# Side-chain swaps in a minibinder against a Bartonella transcriptional regulator

The target is a helix-turn-helix transcriptional regulator from Bartonella.

Target sequence: MRGRSQPEGEPEVKAKNPHFPIKNPHSNDILIGKRIRLRREMLKISQKELGHRLGVTFQQIQKYEKGINRVGAGRLQEIADILDISIFFFYADISTKEHVLLPYEEMTSSQEEHVLLKSFRELKPKQQKAILCLIAER

Starting binder: SRADRIERQITRLLIQLVARAKQFFRVFDQVEDLENRGAPDEAIDRKINRLSELLGIMVNLRDRIHDLMDELARVLAAQ

This is the structural model for those sequences.
């Protein structure tokens, strides 16, 4: 249908048709891009260096960081590995502010310890590390 | 003892934290699957919103664990 155009043009001349809304960068992509930039700058890695390690141009890195191009889940995991951070890092500040309290369940102390260890050991090593890093963060 | 009670509370919160992390990893895989199938951006965004919600829950659990660990340290230091 829209075979030609309707990318996010700046400036947008006029999109008055209510059946064809102007496509804007998704807020999730903008927030994730900001987190990529934040971590890359903390490590003092240039966009060019990050692009080289990912096998993409630095212009593509710029588009990721601005939220213009969506970073796929697999690519985001590669970025997390290069930037030495867990995948959890990229989803901070996207959520609503509401904290949800979890229900309490009664179990014996031995049962609780067994459940915890079994559940944790079922995770992949990278997933285990992500949880441990989350717990260690103050 | 009070220390034992605090330790059990920490263990229970850790069980919940790991369970929520497992949910996070499953939803993350679902995002990748949707992307590979060419799903609409709206479907992918709903899953990403769920990831953010799960992380918020996990952060809350972590903060409560930290408070209990600090209390436990104080209790043990007083013995």
């Amino acid at each position: 249908m829209r075979g030609r155009s309707q990318p996010e043009g700046e400036p947008e001349v006029k999109a008055k048709n209510p059946h064809f809304p102007i496509k804007n960068p998704h807020s999730n992509d903008i927030l994730i891009g900001k987190r990529i930039r934040l971590r890359r700058e903390m490590l003092k890695i240039s966009q060019k260096e990050l692009g080289h390690r990912l096998g993409v141009t630095f212009q593509q890195i710029q588009k990721y960081e601005k939220g213009i191009n969506r970073v796929g889940a697999g690519r985001l995991q590669e970025i997390a590995d290069i930037l030495d951070i867990s995948i959890f890092f990229f989803y901070a500040d996207i959520s609503t502010k509401e904290h949800v309290l979890l229900p309490y369940e009664e179990m014996t102390s031995s049962q609780e310890e067994h459940v915890l260890l079994k559940s944790f050991r079922e995770l992949k090593p990278k997933q285990q590390k992500a949880i441990l890093c989350l717990i260690a963060e103050r | 003892s009070r220390a034992d009670r605090i330790e059990r509370q920490i263990t229970r919160l850790l069980i919940q934290l790991v369970a929520r992390a497992k949910q996070f990893f499953r939803v993350f895989d679902q995002v990748e699957d949707l992307e590979n199938r060419g799903a609409p951006d709206e479907a992918i965004d709903r899953k990403i919103n769920r990831l953010s919600e799960l992380l918020g829950i996990m952060v809350n659990l972590r903060d409560r664990i930290h408070d209990l660990m600090d209390e436990l340290a104080r209790v043990l230091a007083a013995q």

Every structure and binding outcome here is a computed prediction, not a measurement.

## Trial 1: arginine 62 to glutamate

Introducing glutamate in place of the binder's Arg62 sharply decreases predicted affinity. In the starting design, which is the current lead, this second-helix arginine rests against the target's Leu134 and Ile135 and forms a salt bridge with Glu137. Glutamate keeps only Leu134, and the binder's His66 and Asp70 lose polar links to the target's tail. An acid is probably unwelcome so near Glu137.

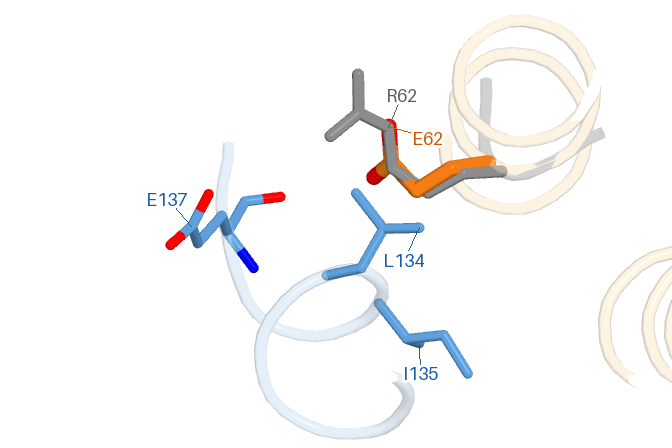
Arginine 62 to glutamate beside Leu134, Ile135 and Glu137, with the old side chain gray, the new one orange and target residues blue. Each close-up shows one of several predicted models, with close polar atoms joined by dashes; the text goes by what most predictions agree on, which may be fewer bonds.

## Trial 2: aspartate 45 to asparagine

One would expect this variant to bind about as tightly as the current lead. Asp45, on the second helix, hydrogen-bonds to the target's His26 and Asn28 and pairs with Arg70. Neutral asparagine keeps the Asn28 bond and leans on His26. The binder's Glu35 and Asp41 take over pairing with Arg70, which may offset the lost charge.

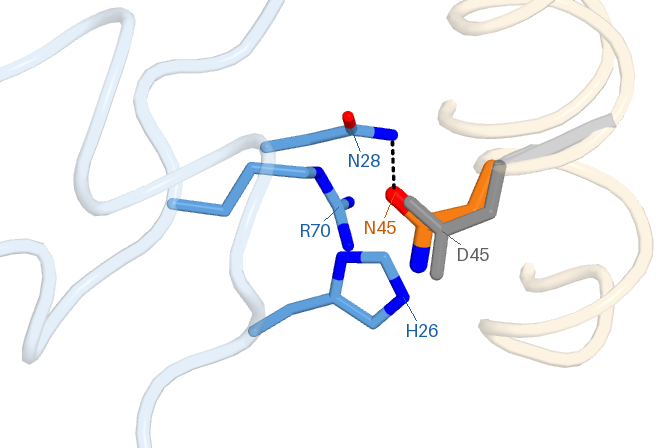
Aspartate 45 to asparagine, with the target's His26, Asn28 and Arg70.

## Trial 3: arginine 20 to methionine

If the binder takes on methionine here, its predicted engagement is preserved. Both residues lie against the target's Leu102 from the first helix, suggesting that arginine contributes its hydrocarbon stem more than its charge.

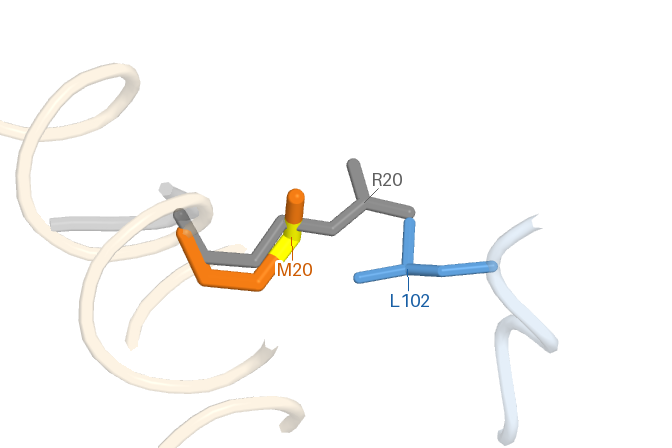
Arginine 20 to methionine, with the target's Leu102.

## Trial 4: arginine 12 to asparagine, alanine 21 to isoleucine, valine 59 to leucine, aspartate 70 to tyrosine

Given these swaps, the variant is expected to fall far short of the current lead. Arg12 gives up a hydrogen bond to the target's Tyr104 and a salt bridge with Glu112, and position 70 loses Arg138. Ala21 fits against the target's Ile131, whereas the bulkier isoleucine only grazes Leu116. Leu59 finds no lasting partner. The whole binder shifts, and no swap can be blamed alone.

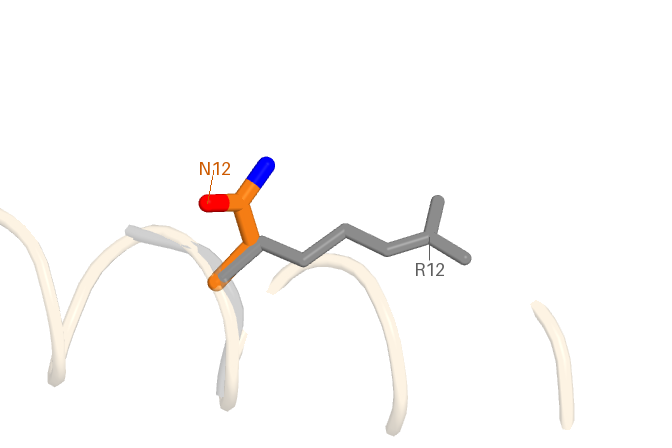
Arginine 12 to asparagine, with the old binder laid onto the new pose and no target residue close enough to draw.

## Trial 5: aspartate 45 to glutamine

This variant's predicted engagement remains steady. Glutamine hydrogen-bonds to the target's His26, Asn28 and Asp29, while the binder's Glu35 and Asp41 again pair with Arg70. Position 45 appears to manage without a charge.

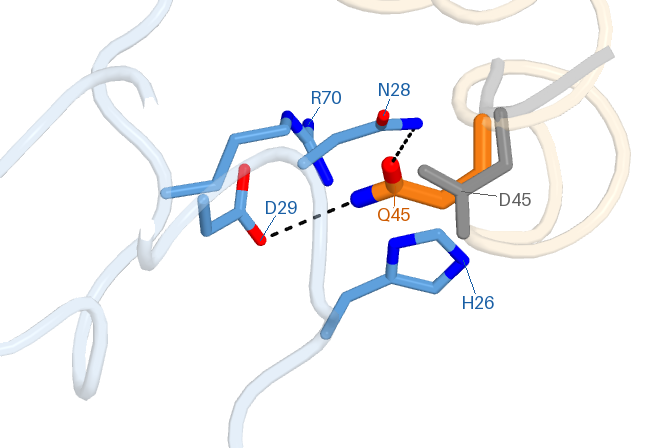
Aspartate 45 to glutamine, with the target's His26, Asn28, Asp29 and Arg70.

## Trial 6: phenylalanine 25 to serine

Relative to the current lead, serine makes the modelled interaction weaker. The first-helix ring of Phe25 nestles against the target's Phe88, Leu123 and Gln127. Serine offers only a hydrogen bond to Gln127, and the binder's Lys22 loses its bonds to Ser119. In this design, the new bond apparently cannot repay those losses.

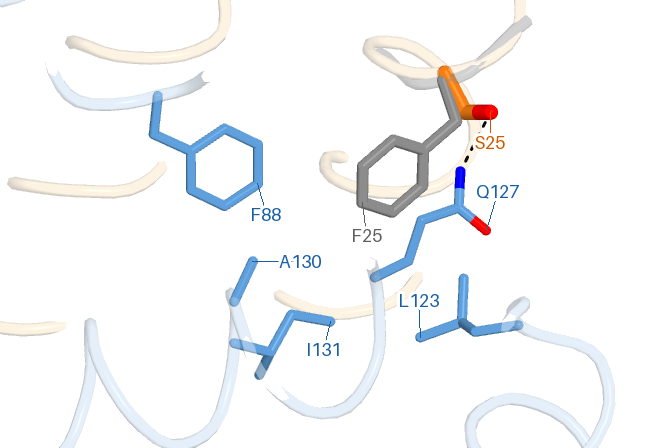
Phenylalanine 25 to serine, with the target's Phe88, Leu123 and Gln127.

## Trial 7: aspartate 45 to asparagine, glutamate 53 to glutamine, leucine 55 to alanine, methionine 69 to glutamine

Introducing these second-helix swaps increases predicted affinity, and all four are carried forward in the new lead. Asn45 behaves as before, with the binder's Glu35 pairing with the target's Arg70. Ala55 keeps leucine's contacts with Tyr91 and Ala92 but loses Phe88. Position 53 still has no steady partner, and Gln69 merely brushes the target's Arg138.

Asn45 alone made little difference, so the gain presumably involves the other swaps or the combination. The contacts do not reveal which.

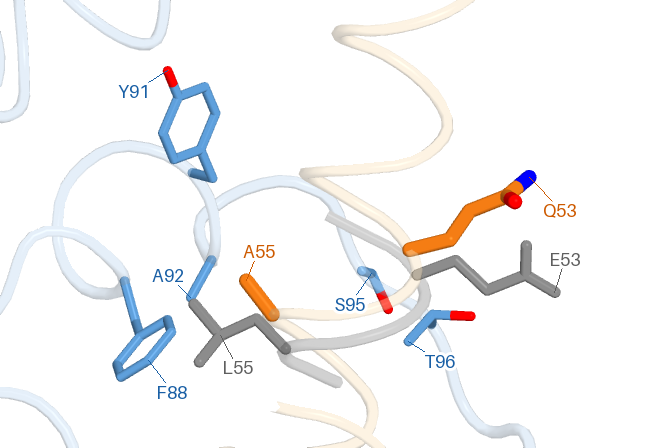
Leucine 55 to alanine and glutamate 53 to glutamine, with the target's Phe88, Tyr91, Ala92, Ser95 and Thr96.

## Trial 8: leucine 17 to isoleucine

One would expect the isoleucine variant to bind more tightly, and it becomes the current lead. Leu17, on the first helix, presses against the target's Ile135, while isoleucine only skims Ile131, Leu134 and Ile135.

Elsewhere, the binder's Ala55 reaches Phe88, Arg62 regains Ile135, and Ser52 forms a backbone hydrogen bond with Asp93, although Phe25 loses Leu123. Isoleucine branches closer to the backbone, and that shape may let the helices settle better against the target.

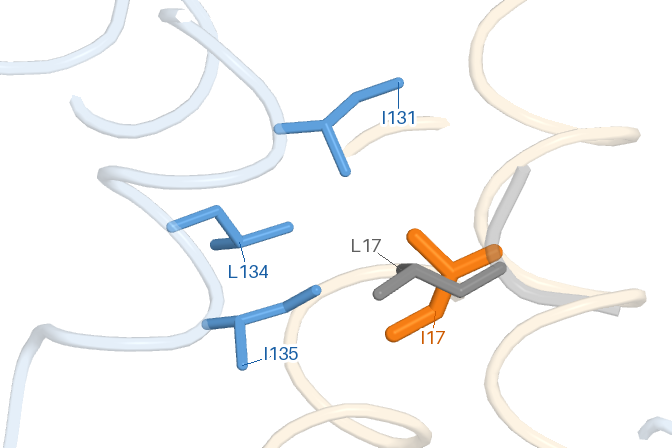
Leucine 17 to isoleucine, with the target's Ile131, Leu134 and Ile135.

## Trial 9: arginine 12 to valine, valine 18 to alanine, lysine 22 to histidine, glutamate 35 to glutamine

If the binder takes on these swaps, its predicted engagement is impaired. Positions 12, 22 and 35 lose their salt bridges with the target's Glu112, Glu122 and Arg70, respectively, although His22 still hydrogen-bonds to Ser119. Shrinking Val18 also gives up contact with the target's Phe120. Lost charge pairing and looser packing could both contribute.

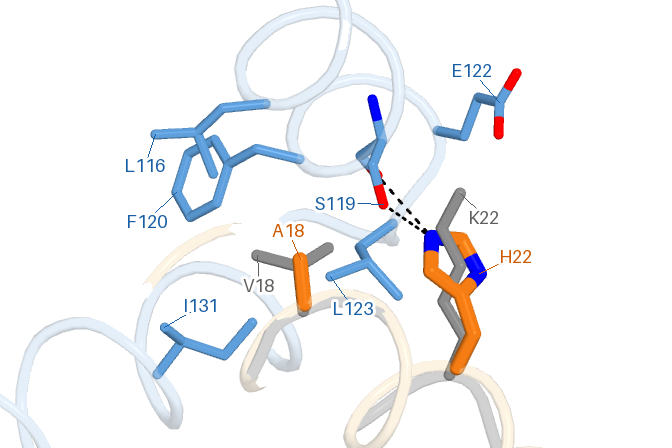
Lysine 22 to histidine and valine 18 to alanine, with the target's Leu116, Ser119, Phe120, Glu122 and Leu123.

## Trial 10: arginine 12 to tyrosine, phenylalanine 24 to leucine, glutamate 32 to isoleucine, asparagine 45 to histidine

Given these swaps, the variant is expected to bind less well than the current lead. Tyr12 cannot form arginine's salt bridge with the target's Glu112, and the binder's Arg8 loses its bridge there too. Phe24 spans the target's Ile87, Phe88 and Tyr91, but leucine reaches only Phe88. Ile32 stays peripheral and His45 keeps asparagine's contacts, so positions 12 and 24 are the likelier causes.

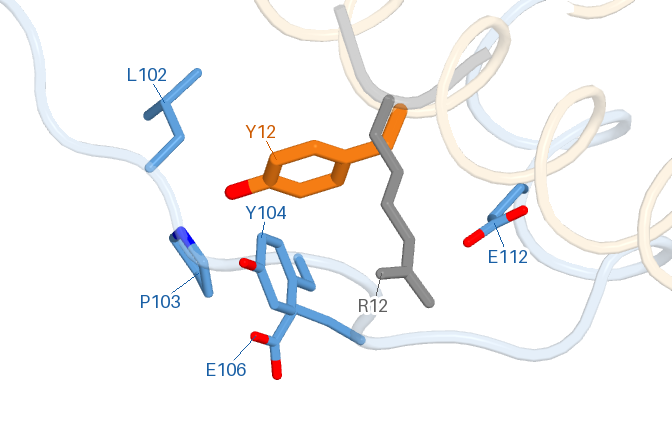
Arginine 12 to tyrosine, with the target's Leu102, Pro103, Tyr104 and Glu112.

## Trial 11: aspartate 70 to serine

The serine variant's predicted engagement holds steady. The salt bridge from the binder's Asp70 to the target's Arg138 disappears, and nothing replaces it. A pair at the very end of the target chain may be too mobile and exposed to contribute much.

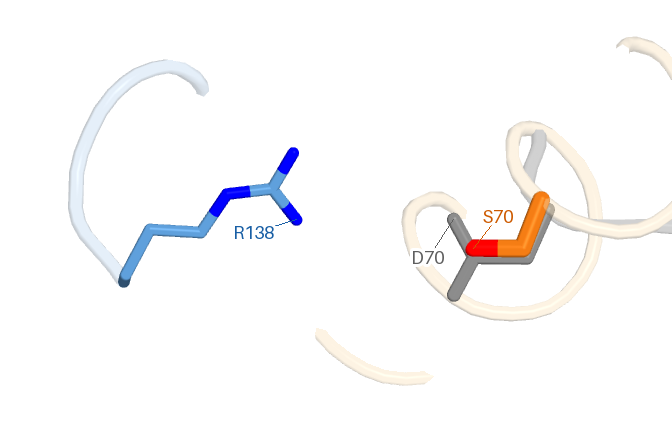
Aspartate 70 to serine, with the target's Arg138.

## Trial 12: isoleucine 15 to proline, glutamate 32 to arginine, glutamine 53 to methionine, arginine 62 to methionine

Relative to the current lead, these swaps make the modelled interaction much weaker. Ile15 sits against the target's Glu112, Val115 and Leu116. Proline retains only Glu112 and, lacking a backbone amide hydrogen, may distort the first helix, where Arg8 also loses its contacts.

Met62 keeps the target's Ile135 but forfeits arginine's salt bridge and hydrogen bonds. Positions 32 and 53 are marginal before and after. Pro15 and Met62 are the main suspects, though neither is tested alone.

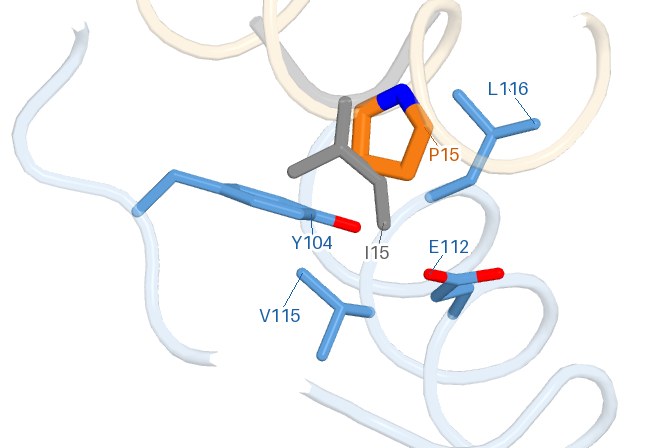
Isoleucine 15 to proline, with the target's Tyr104, Glu112, Val115 and Leu116.

## Trial 13: asparagine 49 to serine

Introducing serine leaves predicted affinity essentially unchanged. Its hydroxyl hydrogen-bonds to the target's Asn28 as the amide did, so a smaller polar group seems sufficient at this second-helix position.

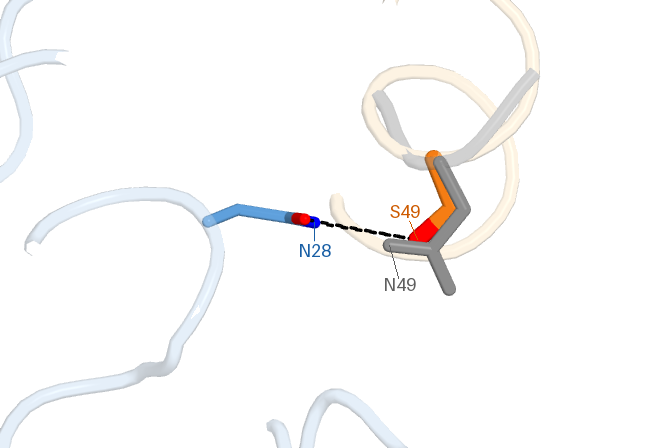
Asparagine 49 to serine, with the target's Asn28.

## Trial 14: isoleucine 48 to valine

One would expect the valine variant to bind about as tightly as the current lead. Although a carbon shorter, valine still meets the target's Asn28 and Tyr91, so the extra methyl group appears dispensable.

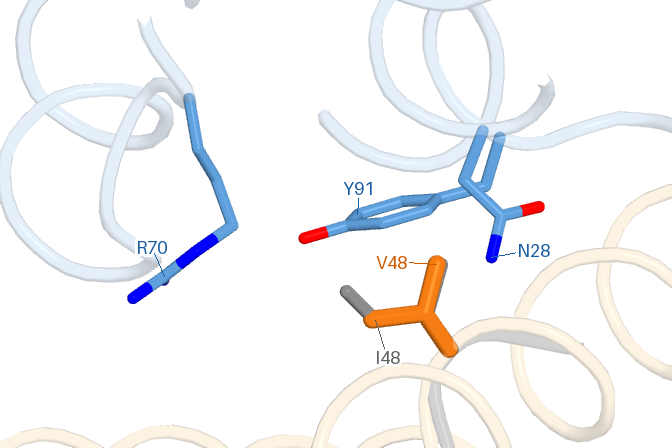
Isoleucine 48 to valine, with the target's Asn28, Arg70 and Tyr91.

## Trial 15: arginine 8 to histidine, phenylalanine 25 to serine, glutamate 32 to isoleucine, glutamine 53 to tyrosine

If the binder takes on these swaps, its predicted engagement is roughly preserved, and the current lead stays. His8 keeps the target's Ser109 but loses arginine's links to Met107 and Glu112. Ser25 loses Phe88, and Ile32 remains peripheral.

In return, Tyr53 rests on the target's Thr96 and hydrogen-bonds to Glu98, while the binder's Asp29 pairs with Lys124. These gains may balance the losses. Ser25 was costly in trial 6, so its effect may depend on the surrounding design.

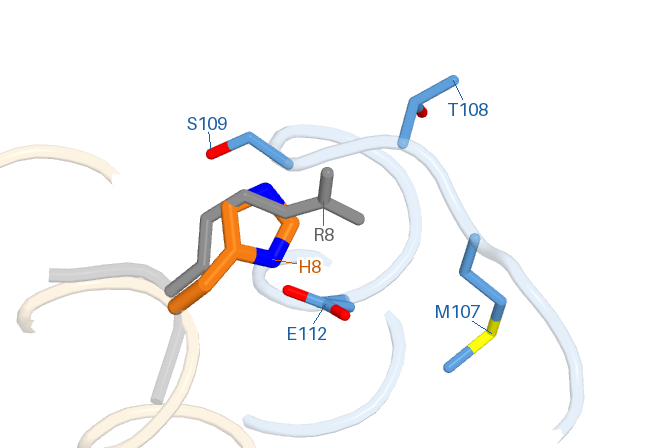
Arginine 8 to histidine, with the target's Met107, Thr108, Ser109 and Glu112.

## Trial 16: lysine 22 to methionine, phenylalanine 25 to methionine, asparagine 49 to histidine, leucine 61 to tyrosine

Given these swaps, the variant is expected to fall short of the current lead. Met22 keeps the target's Leu123 but loses lysine's salt bridge with Glu122 and its hydrogen bond to the Ser119 backbone. His49 no longer bonds to Asn28, and the binder's Arg8 loses its polar links. Met25 and Tyr61 retain their predecessors' partners, which points toward the missing polar contacts as the cause.

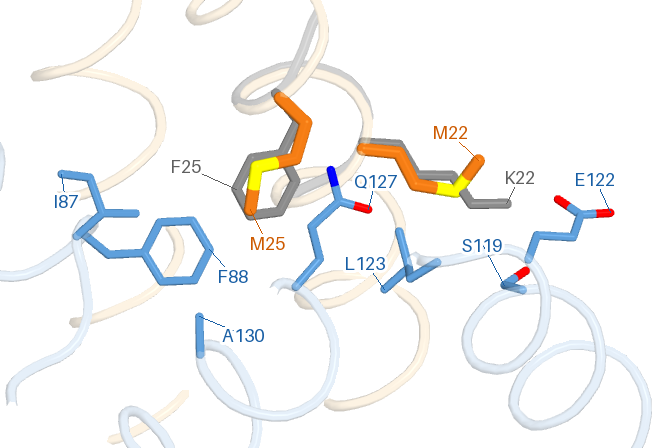
Phenylalanine 25 to methionine and lysine 22 to methionine, with the target's Phe88, Ser119, Glu122, Leu123 and Gln127.

## The final design

The best design comes from trial 8. It carries leucine 17 to isoleucine, aspartate 45 to asparagine, glutamate 53 to glutamine, leucine 55 to alanine and methionine 69 to glutamine. It is predicted to bind far better than the starting binder, with a confidently modelled interface.

Final sequence: SRADRIERQITRLLIQIVARAKQFFRVFDQVEDLENRGAPDEAINRKINRLSQLAGIMVNLRDRIHDLQDELARVLAAQ

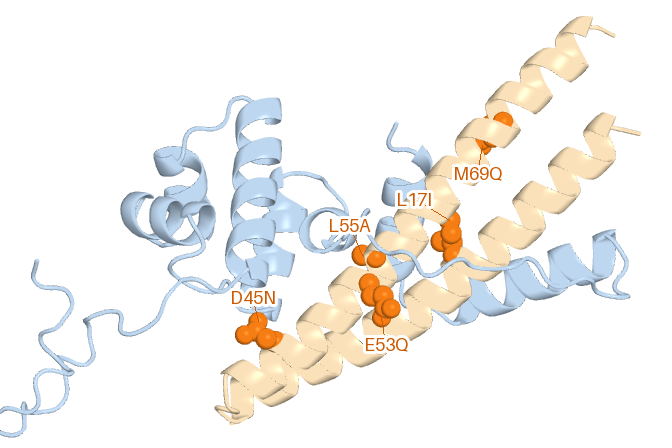
The final complex, with the target pale blue, the binder pale orange and side chains that differ from the start as orange spheres.

## What this target wants

The predictions favor a well-fitted hydrophobic face. The binder's Ile15 and Val18 cover the target's helix from Glu112 to Phe120, while Phe24, Phe25 and Phe28 gather around Ile87, Phe88 and Tyr91. Shape seems to matter more than bulk: isoleucine outperforms leucine at position 17, and the best design has alanine at 21 and 55.

Around this face, the predictions favor positive side chains facing the target's acids: Arg62 with Glu137 and, on evidence from combined swaps, Arg12 with Glu112 and Lys22 with Glu122. Glu35 supplies an acid for the target's Arg70. Neutral hydrogen-bonding residues suffice at binder positions 45 and 49, and positions 20, 48 and 70 tolerate the single swaps tried.

The clearest thing to avoid is an acid at position 62. The predictions also caution against serine at 25 on its own and, less directly, against proline at 15, a bulkier residue at 21 or a smaller one at 18 or 24.